Biochemist: The target is THEM4, an acyl-coenzyme A thioesterase, and the binder is a nanobody.

Target sequence: MTEPERNSETSDNARHTPISMDGNPTIDERANHCFGCGPANPQGLHLTFTTDTSNPEAITATCHFQLDRMHEGPPGHIHGGIVAALLDEAMSKLNRPLNVLAMTRHMEIDYLRPVPLYQPLVLIGRHLNRPAKDGTPGRKLFHQAEIQHSDGTVLARSKGLFIAIDEKLLFAAGITPPPA

Starting nanobody: QVQLVESGGGSVQAGGSLRLSCAASGSTYPIIFMGWFRQAPGKEREGVAALDLFYGWLYYANSVKGRFTVSLDNAKNTVYLQMNSLKPEDTALYYCAALEVRLGDDDEAPPTVYWGQGTQVTVSA

A model of the two together, with the target as the first chain:
């Protein structure tokens, strides 16, 4: 949701006027070297997600993926650290549809069954909640993710806490010019 | 502490180009957002272009979209603003800004914004 919630212009008074930049950010593909999803990282996983934003309180992100021996941990299976990267990426993919820049603060992972190489798997992230504070969205975002076998069996699962950080840049950048 | 050093300002005729640079040094914590702002005499400071160093998102003011390009050289910790098709209304003092965030301290350590000293851009008709 973009500021302002009413319509405007600018419709806001002088008290809390944010900087007006294009509210629809774009991605510079040459600058995106994220290990999980960055198209420009030759060593990355190149995950692509389909998001379902039809219910803003229950946004999901889904990625179908298959990894090979470059990501092996135990023989025939994905390294546990790569499993963690997959789960973190799926949860992080929920922040953009919520119009928030957020960083991972805490993640818990259950490794329920070995995650195999060489076969299609499903990675699903799901937004859980963003608790309000005094009627406004808080800075804490809670997400979860799972890696599932194609038959629906859950192989690994995470819960994550993410911290929103972009609102303070808008205030610092636009409301009060610093003195010299 | 973070220090930002801008360069590349100057005078140019309308329709010309300039490239601004902002080199960042001295950060203790991650810099996750860098951007360019400008202030013309008698006007409020306004955002021009910025990038999110965490997700790679790019932001542009509508008045410069299509003419200006922001980019990052990670190896040199330097952000650039390529300004093409300059107009007299682009005349301003251009500032670089960076946001430093203490990762993992959600409610206890607010982000810190650092500003450069500014570099003048003058576009004559």
């Amino acid at each position: 949701m973009t500021e302002p919630e009413r319509n405007s212009e600018t419709s806001d008074n002088a008290r809390h006027t944010p900087i007006s930049m294009d509210g629809n950010p774009t991605i510079d593909e040459r600058a995106n070297h994220c290990f999980g999803c960055g198209p420009a990282n030759p060593q990355g996983l190149h995950l692509t997600f389909t998001t379902d934003t039809s219910n803003p309180e229950a946004i999901t992100a889904t990625c179908h993926f298959q990894l090979d021996r470059m990501h092996e941990g135990p023989p025939g299976h994905i390294h546990g650290g790569i499993v963690a990267a997959l789960l973190d990426e799926a949860m992080s993919k929920l922040n953009r549809p919520l119009n928030v820049l957020a960083m991972t603060r805490h993640m818990e992972i259950d490794y329920l069954r070995p995650v195999p190489l060489y076969q299609p798997l499903v990675l699903i992230g799901r937004h859980l909640n963003r608790p309000a504070k005094d009627g406004t969205p808080g800075r804490k975002l809670f997400h979860q993710a799972e890696i599932q076998h194609s038959d629906g069996t859950v192989l690994a699962r995470s819960k994550g806490l993410f911290i929103a950080i972009d609102e303070k840049l808008l205030f610092a950048a636009g409301i009060t010019p610093p003195p010299a | 502490q973070v220090q930002l050093v801008e360069s590349g300002g100057g005078s140019v005729q309308a329709g010309g180009s300039l490239r601004l640079s902002c080199a960042a040094s001295g950060s203790t914590y991650p810099i996750i957002f860098m951007g360019w702002f400008r202030q013309a005499p008698g006007k409020e400071r306004e955002g021009v272009a910025a990038l999110d160093l965490f997700y790679g998102w790019l932001y542009y003011a509508n008045s410069v979209k299509g003419r200006f390009t922001v980019s990052l050289d990670n190896a040199k910790n330097t952000v650039y603003l390529q300004m093409n098709s300059l107009k007299p209304e682009d005349t301003a003092l251009y500032y670089c800004a960076a946001l430093e965030v203490r990762l993992g301290d959600d409610d206890e350590a607010p982000p810190t914004v650092y500003w450069g000293q500014g570099t003048q851009v003058t576009v004559s008709a």

Numbering runs sequentially along each chain. What is the site like?

Structural biologist: It spans the target's strand around T26, hydrophobic residues including L101, M103, I163 and I165, basic R105 and K140, and a helix bearing L169 and A173. All structures and binding changes here are computed, not measured. Each candidate is compared with the template, the best design so far.

Biochemist: Where does the binder stand with Y to L at position 59, L to Y at 103 and D to Q at 106?

Structural biologist: Level with the template, by prediction, so it is not adopted. Originally, Y59 in CDR2 touches target P25; in CDR3, L103 touches target M103 and D106 pairs with target K140. The candidate has no reliable pose to explain the tie.

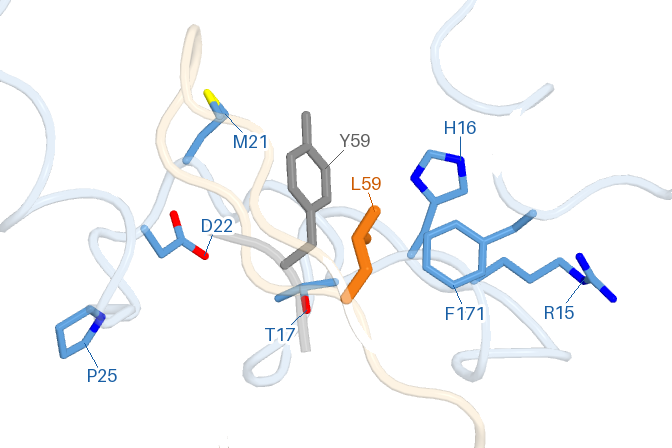
Y to L at 59 near target M21 and P25, with old side chains gray, new ones orange and target residues blue. The close-ups each come from a single predicted structure, whose polar contacts are dashed; only those that persist from model to model count as bonds in the text.

Biochemist: Do I to V at position 32, W to K at 57 and P to K at 110 make binding less effective?

Structural biologist: No, more effective in the prediction; this becomes the template. In CDR1, residue 32 leaves target I165 and grazes M103. Residue 57 keeps target I27 but brings positive charge near R96, while 110 makes no lasting contact. The binder shifts, and its D107 gains a salt bridge to target K140. That may help, but no single change can be credited.

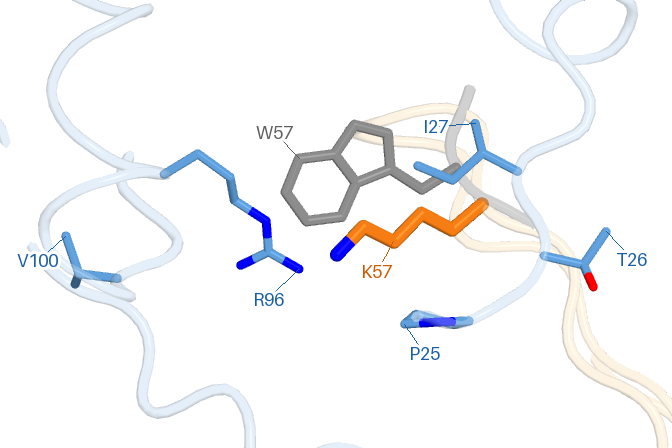
W to K at 57 near target P25, I27 and R96.

Biochemist: What would you anticipate from V to D at position 32, L to E at 103 and G to D at 104?

Structural biologist: A large predicted decline, with no dependable pose. The template's V32 and L103 sit by target M103 and I163, and G104 bonds to R105 through its backbone. Acids may be costly against those hydrophobic residues, though the effects are inseparable.

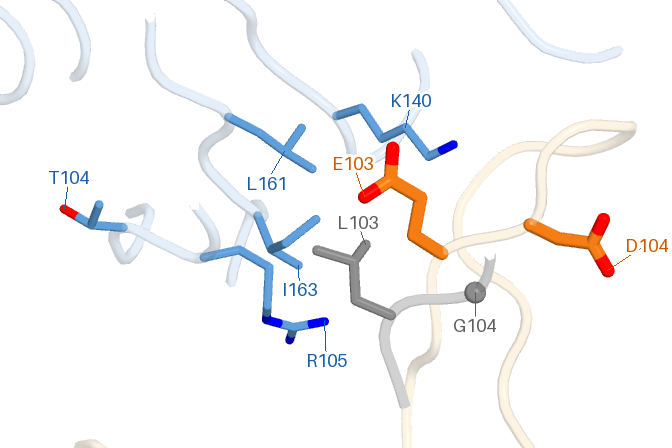
L to E at 103 and G to D at 104 near target R105 and I163.

Biochemist: Is binding preserved, improved or reduced by G to Y at position 104 alone?

Structural biologist: Reduced, as modelled, and the pose is uncertain. A bulky ring may disturb this residue's backbone hydrogen bond to target R105.

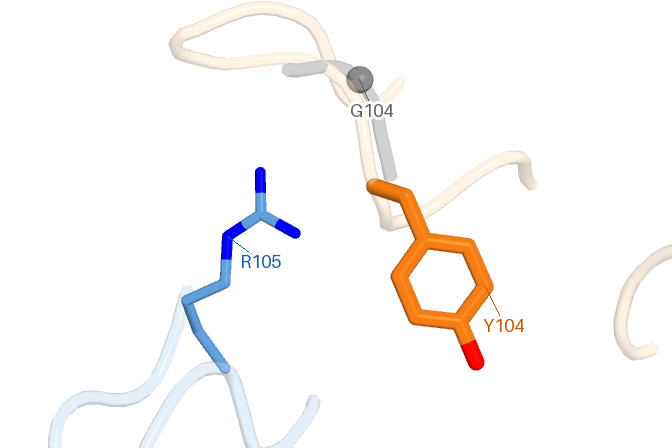
G to Y at 104, overlaid on the earlier pose beside target R105.

Biochemist: True or false: D to Q at position 107 leaves binding about equal?

Structural biologist: False; it is predicted to bind worse. In CDR3, D107 forms salt bridges with target R105 and K140. No clear pose emerges, but neutral glutamine cannot supply that charge pairing, the likely cost.

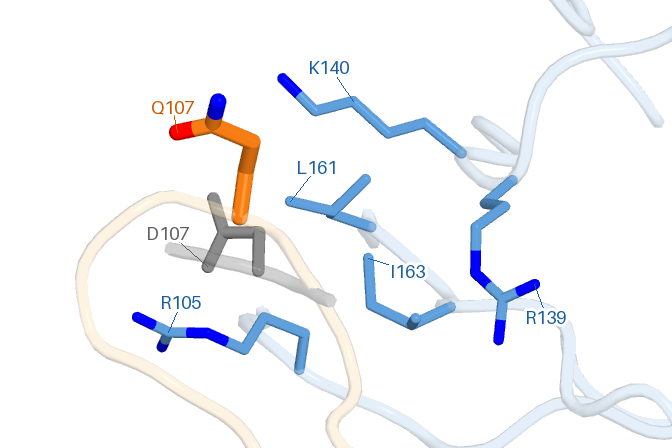
D to Q at 107 near target R105, R139 and K140.

Biochemist: Is the binder tighter or looser with F to I at position 33, Y to S at 59 and D to S at 107?

Structural biologist: Looser by prediction, without a trustworthy pose. The template's F33 rests on target L170 and Y59 on M21. Both rings go, along with the charge at 107, so the blame cannot be divided.

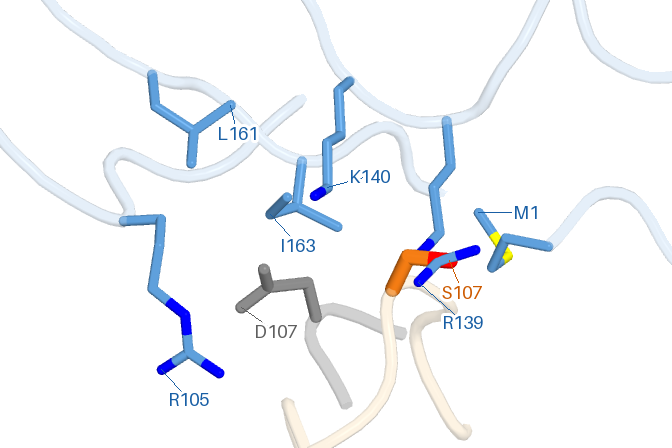
D to S at 107, overlaid on the earlier pose near target R105 and K140.

Biochemist: Where does L to W at position 99 stand?

Structural biologist: Ahead in the prediction, making it the template. This CDR3 residue moves from target L170 to A173 as the pose shifts, and binder F54 loses target M103. Tryptophan suits a hydrophobic helix face, but that exchange does not clearly explain the gain.

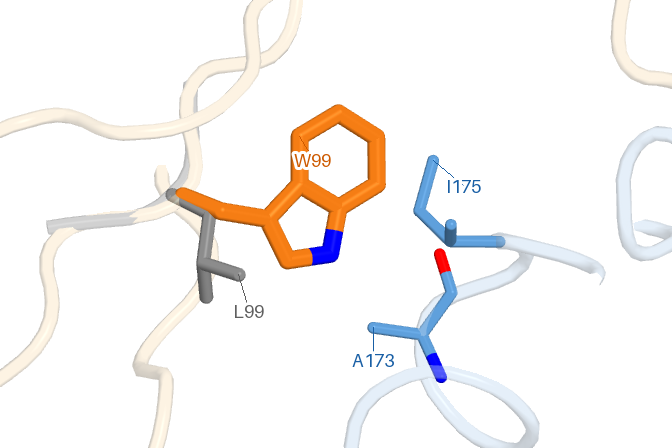
L to W at 99 near target A173 and I175, with the old binder overlaid on the new pose.

Biochemist: Do Y to S at position 55, W to L at 99 and V to W at 101 make it less effective?

Structural biologist: Yes, far less by prediction, with no credible pose. The template's Y55 lies against target R96 and L101 and hydrogen-bonds to V100's backbone, while V101 touches target I165. Lost packing at 55, crowding at 101 and the reversal at 99 could all contribute.

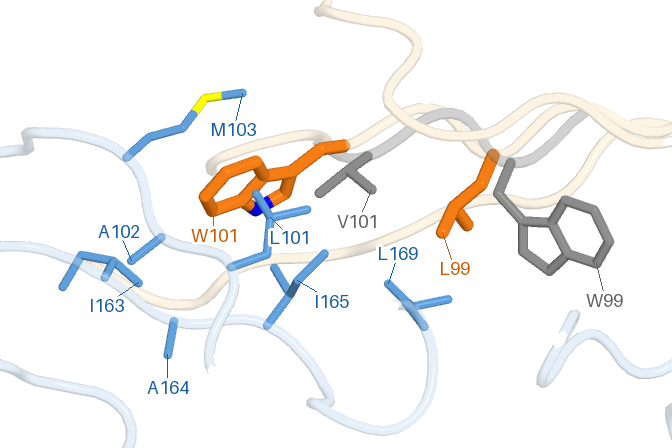
V to W at 101 and W to L at 99 near target I165 and L169.

Biochemist: What would you expect from E to T at position 108?

Structural biologist: A computed improvement, which is carried forward. Both side chains lie against target R139 from CDR3. The pose shifts, but the contacts leave the gain unexplained.

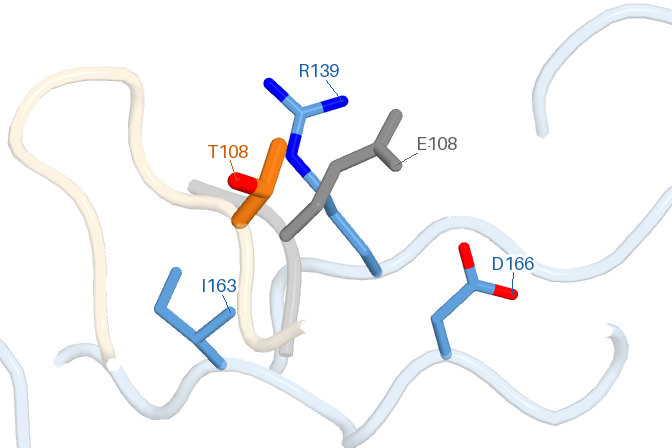
E to T at 108 near target R139 and D166.

Biochemist: Does Y to R at position 59 preserve, improve or reduce binding?

Structural biologist: It is predicted to preserve it, so the template stays. Residue 59 trades target M21 and P178 for P25, and the shifted binder gains framework contacts with target I19 and N24, perhaps compensating.

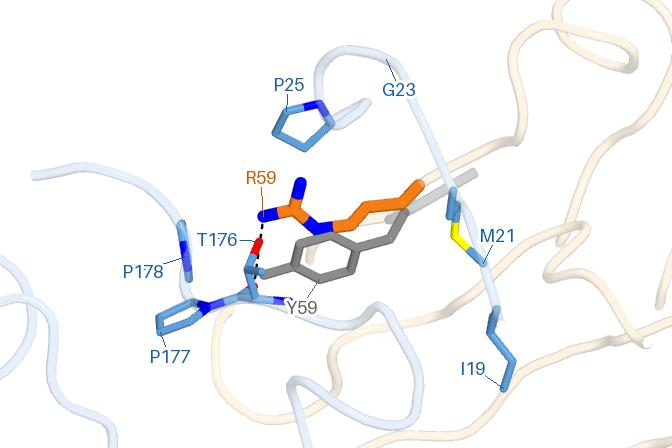
Y to R at 59 near target M21, P25 and P178.

Biochemist: Suppose I claim that W to A at position 99 binds about equally.

Structural biologist: True, as modelled, though the template keeps tryptophan. W99 now covers target L170, A173 and I175, whereas alanine only brushes L170 in a shifted pose. Bulk alone therefore seems not to explain tryptophan's earlier advantage over leucine.

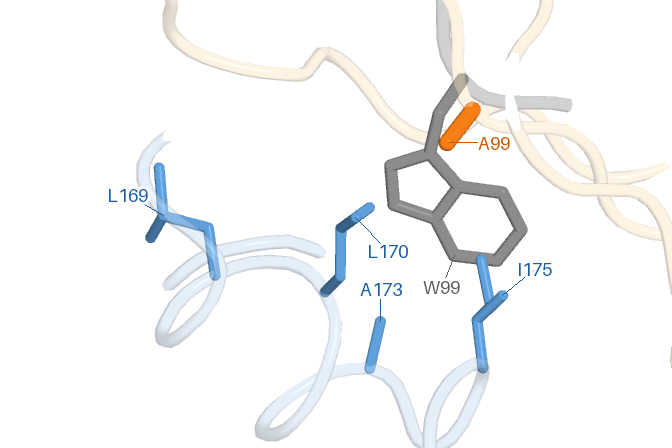
W to A at 99 near target L170, A173 and I175.

Biochemist: Tighter or looser with G to H at position 56 and L to W at 58?

Structural biologist: Tighter by prediction, and both enter the template. These CDR2 residues keep their backbone pairing with target D28 and T26, respectively. H56 adds packing on target A31 and N32 and a hydrogen bond to A31's backbone; W58 hydrogen-bonds to D28 and reaches A31. With the pose shifting, framework Y60 and K65 engage target D22. Rings that both pack and donate hydrogen bonds plausibly suit this exposed edge, though neither is tested alone.

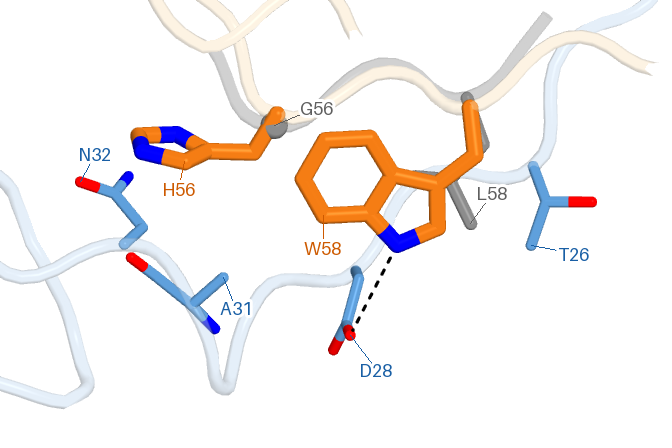
G to H at 56 and L to W at 58 near target T26, D28, A31 and N32.

Biochemist: Where do Y to R at position 55 and G to K at 104 leave us?

Structural biologist: Level in the prediction; the template stands. R55 keeps target L101 and exchanges R96 and V100 for a salt bridge with E167. K104 retains the backbone bond to target R105, so glycine appears dispensable there.

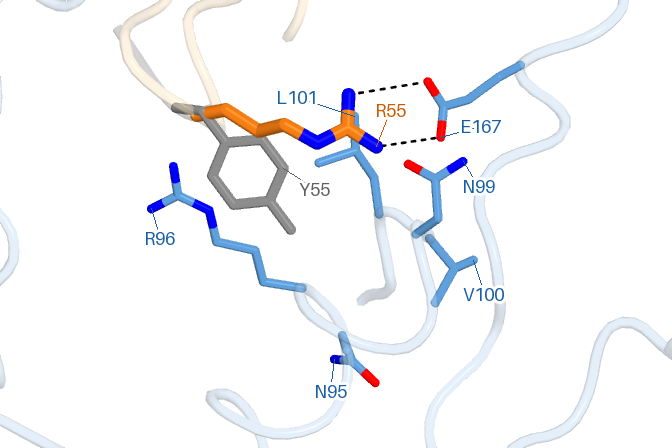
Y to R at 55 near target R96, L101 and E167.

Biochemist: Is Y to R at position 55 with P to L at 111 less effective?

Structural biologist: No, about equally effective as computed, and not adopted. R55 again reaches target E167. Residue 111 in CDR3 keeps target I165 and L169 and swaps D166 for L170. Gains and losses elsewhere in the shifted pose may cancel.

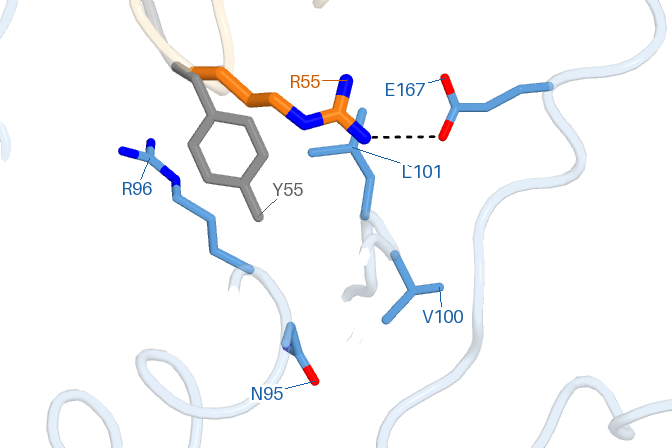
Y to R at 55 near target V100, L101 and E167.

Biochemist: What do you anticipate for Y to K at position 55?

Structural biologist: A predicted decline. Lysine keeps only target L101, losing tyrosine's R96 packing and V100 hydrogen bond, apparently with nothing in return.

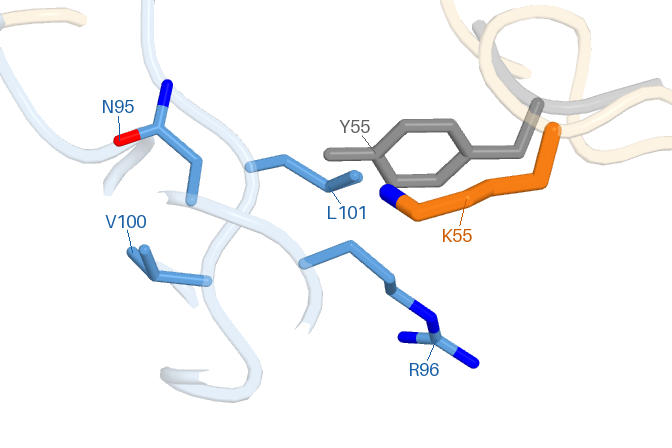
Y to K at 55 near target R96, V100 and L101.

Biochemist: Is binding preserved, improved or reduced by Y to R at position 55 alone?

Structural biologist: Preserved, by prediction, so tyrosine stays. Binder H56 loses its bond to target A31, but arginine makes the E167 salt bridge that lysine misses, which probably offsets the lost contacts.

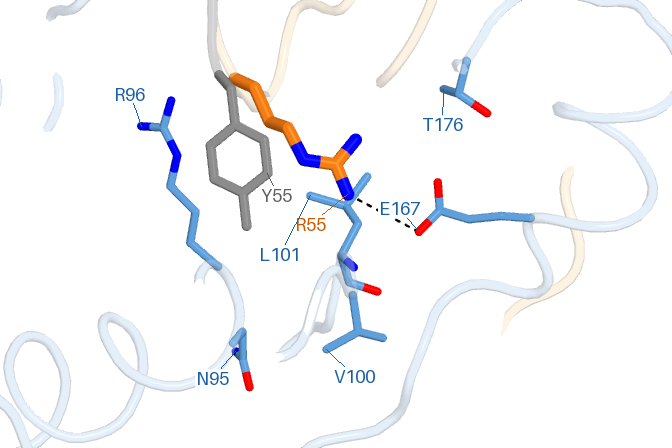
Y to R at 55 near target R96, L101 and E167.

Biochemist: True or false: D to R at position 52, K to Y at 57 and L to N at 103 bind about equally to the template?

Structural biologist: False; predicted binding is far worse, and the pose is unresolved. The template's D52 grazes target L101, K57 touches P25, and L103 nestles against M103, R105 and I163. Crowding in CDR2 or a polar residue on that largely hydrophobic patch could be responsible.

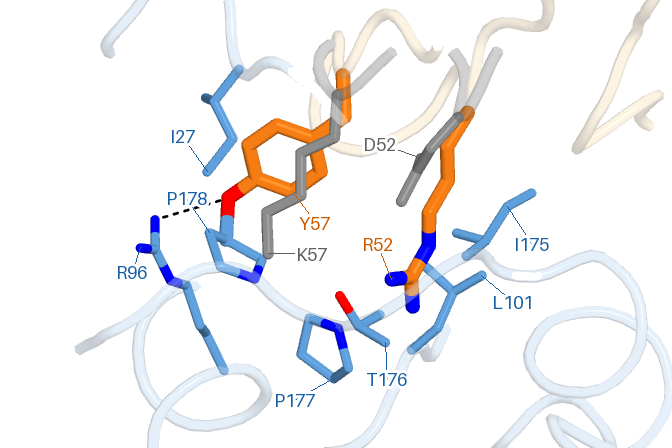
D to R at 52 and K to Y at 57 near target I27, R96 and L101.

Biochemist: Which design is best overall?

Structural biologist: The current template, predicted to bind far better than the start, with a confidently modelled interface. It carries V32, H56, K57, W58, W99, T108 and K110.

Final nanobody: QVQLVESGGGSVQAGGSLRLSCAASGSTYPIVFMGWFRQAPGKEREGVAALDLFYHKWYYANSVKGRFTVSLDNAKNTVYLQMNSLKPEDTALYYCAAWEVRLGDDDTAKPTVYWGQGTQVTVSA

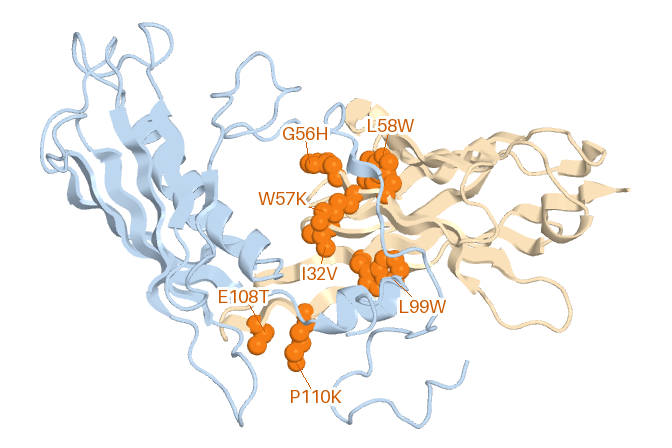
The final complex, with the target pale blue, the binder pale orange and side chains differing from the start as orange spheres.

Biochemist: What does this target want from a binder?

Structural biologist: The predictions favor CDR2 backbone pairing with target T26 and D28, with hydrogen-bonding rings at binder 56 and 58. They favor an acid at 107 facing target R105 and K140, and tyrosine or arginine at 55. Hydrophobic residues at binder 33, 101, 103 and 111 cover the target's L101, M103, I165 and neighboring helix, though their individual worth is untested. Threonine is preferred to glutamate at 108, while 59 and 99 allow some variety. Avoid neutralizing 107, lysine at 55 and tyrosine at 104, and be wary of polar residues at 103, which appear only in combinations predicted to bind far worse.